Researcher: The site on this DUF3795 domain-containing protein mixes charged side chains with small hydrophobic ones, largely on helices. How does an antibody Fv cover such a surface without burying charges unpaired?

Target: MEIAFCGIFCAACELHLKGNKDGKKCKGCTHPSMESKCAVFLCAKEKKVVNCGLCDSFESCEKLIKHHEKPLYRQVARRTCARVKKDGLAAAAAELKTRWTCAACGKLFPWNTTGTCPHCGKQVAVLSEKDG

Starting design: VH: EVQLQESGPSLVKPSQTLSLTCSVTGDSITSIARSWIRKFPGNKLEYMGYIQIRGGTYYHPSLKSRISITRDTSKNQYYLQLNSVTTEDTATYYCASANGEVWGAGTTVTVSS VL: DIVLTQSPATLSVTPGDSVSLSCRASQSIYTLLHWYQQKSHESPRLLIKYASKSLSGIPSRFSGSGSGTDFTLSINSVETEDFGMYFCQQDYQTPVTFGGGTKLEIK

Computed backbone of the complex, before any changes:
């Protein structure tokens, strides 16, 4: 899935797009390899929700609130979960895909960019408090 | 409380542009993504696209070359334009919240010479 | 594109019967399936979201189940007001798609 259980947009994650130092690409935060690494992943799997925004406890879940507290990309992820709850998963994913697609070249760029598209060099908007 | 109402022509000629308005009361049009959905004769539903809370749009790929969804937040209205219509665009057109919980009453548009 | 196949196309029943309507997805959509009712001359009405979650005000005789690719809407003891069209819709990915519908009609 393009959006993680916790709301991170994995399709535009640098580890997913470019891989780690060995060139191995992350399979996304919903992939079974995350089972031992993330308490939010384990909770979402146990409760059988596809995204924490769709969990009945979304607003009050202390585990999730703490997970989203810092840094900025996790704060944005919380707002993404709220958008999934309000608009649905398909609409939320489409908005994020548009946000992280370079208007000049049409390719996805990492949401942790410093202001330029790594594919064409055009300026793109950095992650900010207004995202999600 | 929240109400959506479609308005526009009931008859459009082939090759013309179909223009519809969705008027929203009881809620801001920027509180949730707003969609256009149509139902063809024979009960086939098509999700045409939506305008998202920040004004970005998504369009069904088969319509992308001729569809436009826009809004006017000061009037609390959003709009559908569908260019170059054919008789195959004859349908009942609905505006709805993206989560499917609130729908307009629908407006039937016939495309005929 | 995700194709949703509803069966049967028409289901003829007597009030009081219990029925099940099928929706099958061409790929896994997890639980991201919604059910709508549409009666003649009305707009669609959302009955069930996320496969099994009933909306407020929906009669308890409606229930949904399933995950992955196979989904069922069940109506326990059909009432005369239940006749009409039923559609499933997936919310997993764009383009958002609907099933072809099942017509529930009086026998």
């Amino acid at each position: 899935m393009e959006i993680a259980f916790c709301g991170i947009f994995c399709a535009a994650c640098e580890l997913h797009l470019k891989g780690n130092k060995d060139g191995k690409k992350c399979k996304g935060c919903t992939h079974p390899s995350m089972e031992s690494k993330c308490a939010v992943f384990l909770c979402a799997k146990e409760k059988k929700v596809v995204n924490c925004g769709l969990c009945d406890s979304f607003e009050s879940c202390e585990k999730l609130i703490k997970h989203h507290e810092k840094p900025l990309y996790r704060q944005v992820a919380r707002r993404t979960c709220a958008r999934v709850k309000k608009d649905g998963l398909a609409a939320a994913a489409a908005e994020l895909k548009t946000r992280w697609t370079c208007a000049a070249c049409g390719k996805l760029f990492p949401w942790n960019t410093t202001g330029t598209c790594p594919h064409c060099g055009k300026q793109v908007a950095v992650l900010s408090e207004k995202d999600g | 409380e929240v109400q959506l109402q479609e308005s526009g022509p009931s008859l459009v000629k082939p090759s013309q542009t179909l223009s519809l308005t969705c008027s929203v009361t009881g809620d801001s049009i920027t509180s949730i993504a707003r969609s256009w959905i149509r139902k063809f004769p024979g009960n086939k539903l098509e999700y045409m696209g939506y305008i998202q809370i920040r004004g970005g749009t998504y369009y069904h790929p088969s319509l992308k070359s001729r569809i436009s969804i826009t809004r006017d937040t000061s009037k609390n209205q959003y709009y559908l334009q569908l260019n170059s219509v054919t008789t195959e665009d004859t349908a009942t057109y609905y505006c709805a919240s993206a989560n499917g919980e609130v729908w307009g009453a629908g407006t039937t548009v016939t495309v005929s010479s | 594109d995700i194709v949703l196949t509803q069966s049967p196309a028409t289901l003829s029943v007597t009030p009081g019967d219990s029925v099940s309507l099928s929706c099958r997805a061409s790929q896994s959509i997890y639980t991201l399936l919604h059910w709508y009712q549409q009666k003649s001359h009305e707009s669609p009405r959302l009955l069930i979201k996320y496969a099994s979650k009933s909306l407020s005000g929906i009669p308890s005789r409606f229930s949904g189940s399933g995950s992955g690719t196979d989904f069922t809407l069940s109506i326990n003891s059909v009432e005369t007001e239940d006749f009409g069209m039923y559609f499933c819709q997936q919310d997993y990915q764009t383009p958002v798609t609907f099933g072809g519908g099942t017509k529930l009609e009086i026998k």

Modeller: All structures and outcomes here are computed, and none is confirmed by experiment. Numbering is sequential along each chain.

Researcher: How does the first trial, heavy-chain I32V, R34W and Q52E, bind compared with the start?

Modeller: Far more weakly, by prediction. E52 trades a hydrogen bond to the backbone of target A91 for one to T98, and heavy-chain R54 loses its bonds to target K130 and G132. V32 still meets target K86, and position 34 makes no lasting contact.

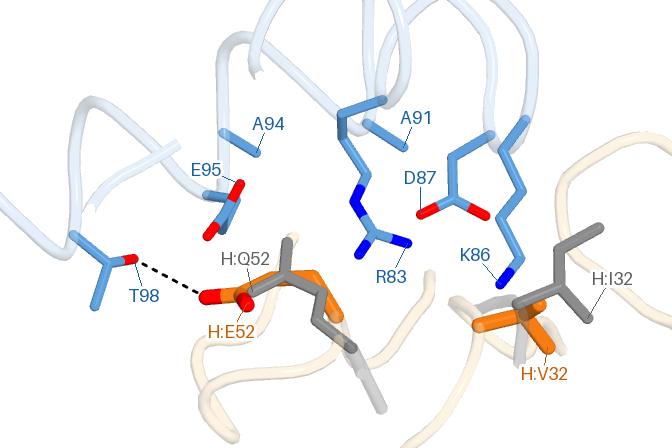
Heavy-chain Q52E and I32V near target K86, A91, E95 and T98, with old side chains gray, new ones orange and the target blue. Here and below, any dashes link polar atoms that lie close in one sampled model; the text follows the consensus of the predictions, so the two can differ.

Researcher: Is heavy-chain I32T with light-chain L32I and Y50W worth pursuing?

Modeller: No, it is predicted to bind worse. T32 bonds to target D87 and W50 reaches K85, but light-chain I32 leaves target L89, and light-chain D91 loses backbone bonds there and at A90, perhaps outweighing the gains.

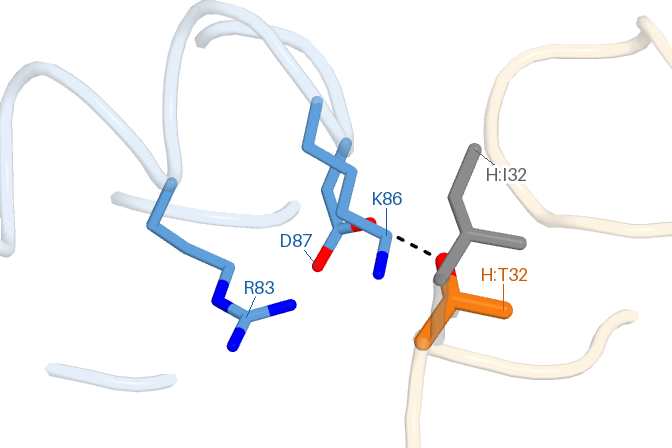
Heavy-chain I32T beside target R83, K86 and D87.

Researcher: Does heavy-chain I32V with light-chain T31N and L32V improve recognition?

Modeller: Yes, predicted recognition improves, making this the best design so far. Both valines keep their predecessors' contacts, and N31 only grazes target V50. Heavy-chain N99 gains a bond to the backbone of target K86, while light-chain D91 loses one to A90. Smaller side chains may seat better, but no change is isolated.

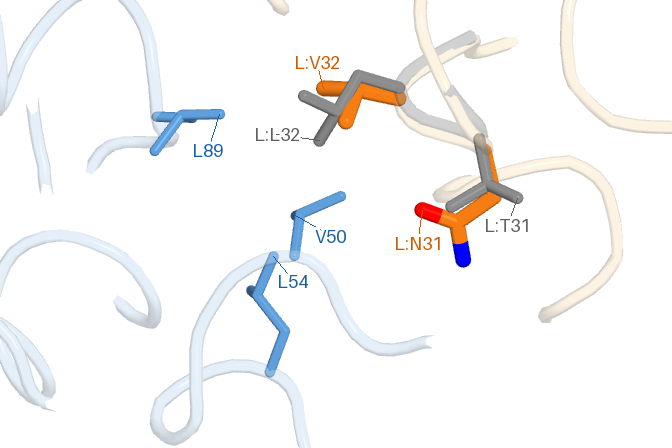
Light-chain L32V and T31N near target V50, L54 and L89.

Researcher: Building on that, what is expected from heavy-chain V32E with light-chain V32S and Y50F?

Modeller: Binding is likely much impaired, and the pose is too uncertain to interpret. Serine may poorly replace valine against the hydrophobic target V50 and L89.

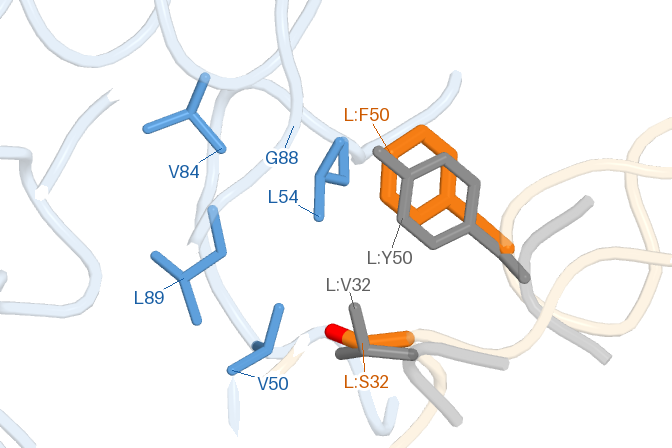
Light-chain Y50F and V32S near target V50, L54 and L89.

Researcher: Heavy-chain R54Y with light-chain Y50S and D91T: better, worse or a tie?

Modeller: Far worse in the prediction, again without a reliable pose. The changes remove R54's salt bridge to target E95, the ring against L54 and the carboxylate near L89; any might matter.

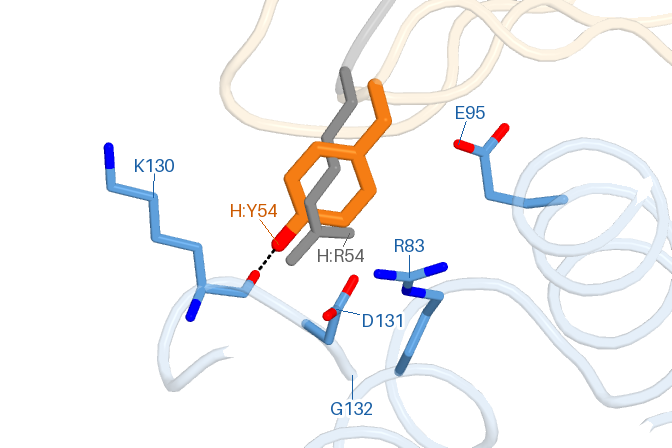
Heavy-chain R54Y near target E95, K130 and G132.

Researcher: What do heavy-chain Q52E and light-chain N31T and V32L do to affinity?

Modeller: Predicted affinity falls sharply. The light chain reverts to its starting sequence, with L32 covering the same target residues. E52 again bonds to target T98, and heavy-chain R54 loses G132 and approaches target R99, a like charge. Glutamate may be displacing its neighbours.

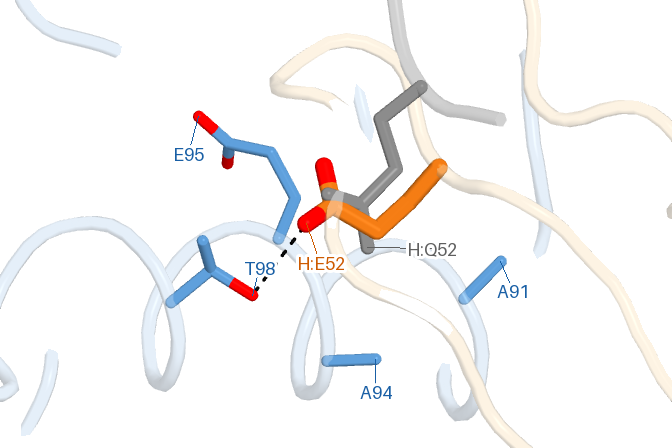
Heavy-chain Q52E near target A94, E95 and T98.

Researcher: How does heavy-chain I53W, R54H and A98W compare?

Modeller: It is modelled to bind more weakly. W98 goes from a glancing contact to covering target L54 and K86 through G88, but the pose shifts. W53 moves from target R83 to K86, and H54 gives up arginine's salt bridge and backbone bonds.

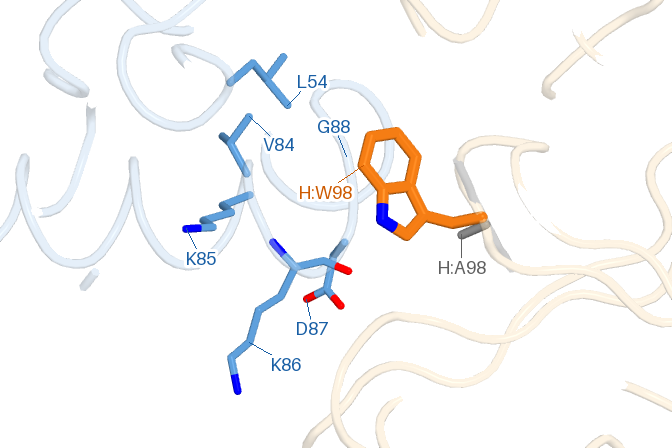
Heavy-chain A98W near target L54, K86, D87 and G88, with the old binder laid onto the new pose.

Researcher: Is heavy-chain V32G with Q52D worth pursuing?

Modeller: Not for binding, which is predicted to stay about level. G32 scarcely reaches target K86, and D52 sits against the like-charged E95. That suggests charge alone doesn't explain the glutamate results.

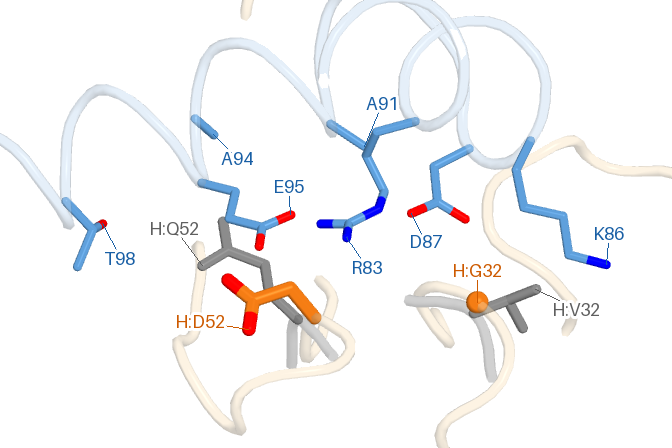
Heavy-chain Q52D and V32G near target K86, D87 and E95.

Researcher: Does heavy-chain V32R with light-chain D91V improve recognition?

Modeller: No, predicted recognition worsens greatly. V91 keeps the main-chain bond to target A90, but its side chain cannot bond to L89's backbone. R32 also brings positive charge against target K86.

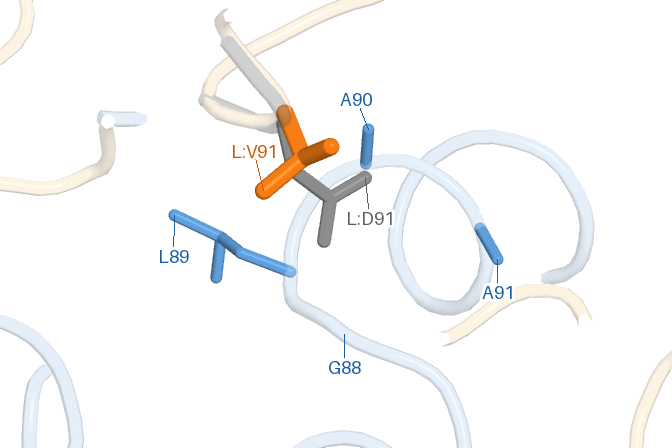
Light-chain D91V beside target G88, L89, A90 and A91.

Researcher: What is expected from heavy-chain S31K and Y58R with light-chain Y92Q?

Modeller: Likely much weaker binding. K31 keeps a backbone bond to target R83, Q92 stays on M1, and R58 adds bonds to A94 and T98. Heavy-chain A33 loses its packing against target D87, but the contacts hardly explain so large a drop.

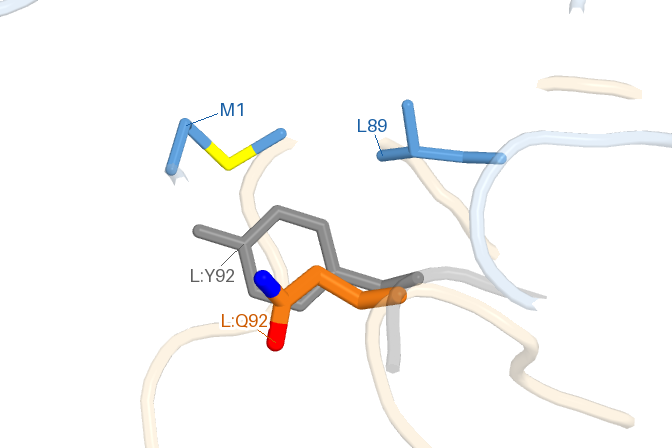
Light-chain Y92Q near target M1 and L89.

Researcher: Light-chain Y30N, Y50T and Y92R: better, worse or a tie?

Modeller: A predicted tie. N30 and T50 still meet target V50 and L54, though a bond to target T30 goes and R92 only brushes M1. These rings appear replaceable.

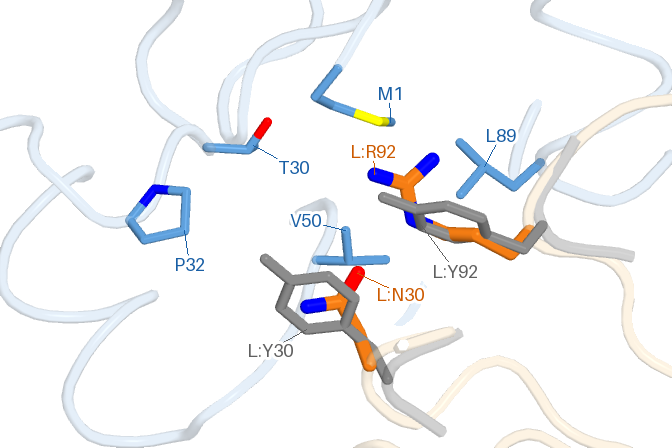
Light-chain Y92R and Y30N near target M1, T30, V50 and L89.

Researcher: What do heavy-chain I53R and R54Y with light-chain Y92E do to affinity?

Modeller: Predicted affinity falls. R53 faces target R83, a like charge, and Y54 rests on E95 without the salt bridge or backbone bonds. E92 stays on target M1.

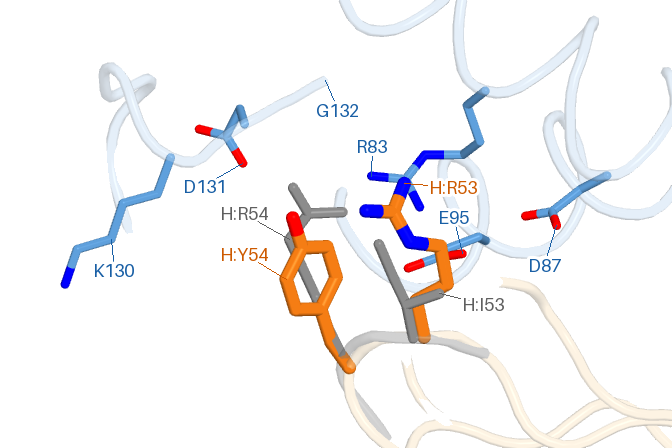
Heavy-chain I53R and R54Y near target R83, E95, K130 and G132.

Researcher: How does heavy-chain Q52F with E101S compare?

Modeller: It is predicted to bind more tightly and becomes the best design so far. Glutamine lay against target E95; phenylalanine also covers A91 and A94, although heavy-chain Y50 loses contacts with target A90 and A94. Small alanines plausibly leave room for a flat ring. Position 101 makes no lasting contact either way, but an indirect contribution remains possible.

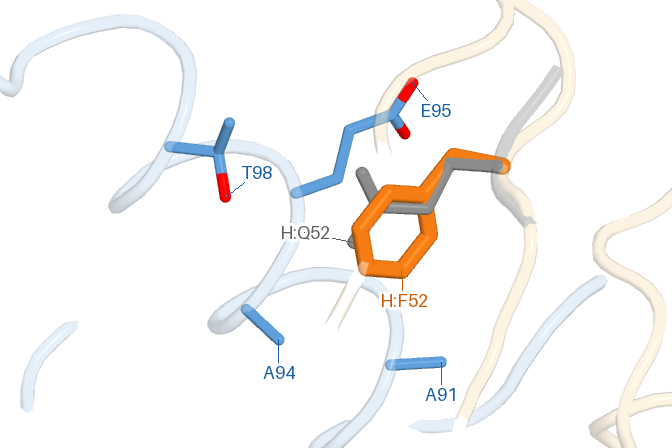
Heavy-chain Q52F near target A91, A94 and E95.

Researcher: On that design, are heavy-chain Y50Q and N99Y with light-chain D91Y worth pursuing?

Modeller: No, predicted binding is far worse. Q50 stays on target A91 and Y91 adds packing, but the backbone bonds from N99 to target K86 and from D91 to L89 both vanish.

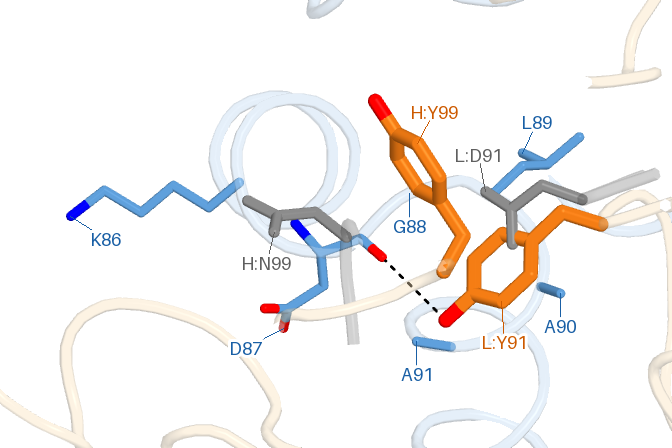
Light-chain D91Y and heavy-chain N99Y near target K86, D87, L89 and A90.

Researcher: Does heavy-chain I53D with light-chain D91W improve recognition?

Modeller: No, modelled recognition worsens. D53 turns packing on target R83 into salt bridges with R83 and K86, but lies near the acidic D87 and E95. W91 adds packing while losing the bond to target L89.

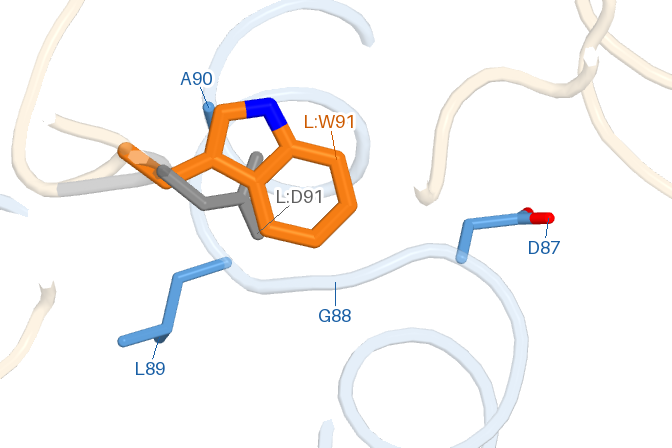
Light-chain D91W beside target D87, G88, L89 and A90.

Researcher: Which design is best overall?

Modeller: The one carrying heavy-chain I32V, Q52F and E101S with light-chain T31N and L32V. It is predicted to bind far better than the start, in a confident pose.

Final design: VH: EVQLQESGPSLVKPSQTLSLTCSVTGDSITSVARSWIRKFPGNKLEYMGYIFIRGGTYYHPSLKSRISITRDTSKNQYYLQLNSVTTEDTATYYCASANGSVWGAGTTVTVSS VL: DIVLTQSPATLSVTPGDSVSLSCRASQSIYNVLHWYQQKSHESPRLLIKYASKSLSGIPSRFSGSGSGTDFTLSINSVETEDFGMYFCQQDYQTPVTFGGGTKLEIK

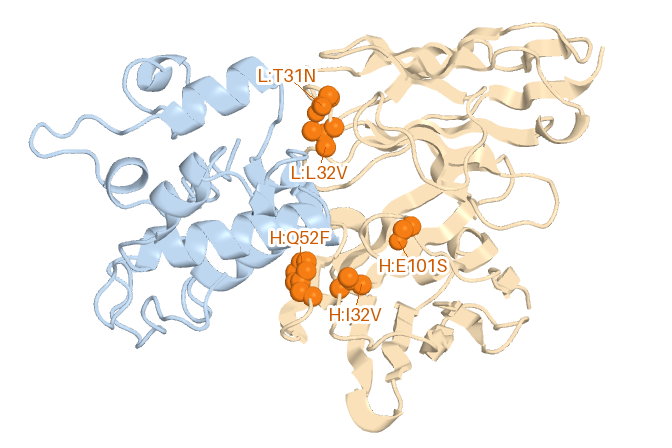
The whole final complex, target pale blue and binder pale orange, with side chains that differ from the start as orange spheres.

Researcher: What does this target want from a binder?

Modeller: The predictions favor short polar side chains that bond to its backbone: light-chain D91 at target L89 and heavy-chain N99 at K86. They favor heavy-chain R54 pairing with target E95, heavy-chain F52 over the alanines, heavy-chain I53 against R83, and a compact hydrophobe at light-chain 32 against V50 and L89. Light-chain 30, 50 and 92 seem more tolerant.

They argue against glutamate at heavy-chain 52, charge at heavy-chain 32 or 53, and trading the R54 or D91 bonds for extra packing. Every trial combines changes, so these preferences remain inferences.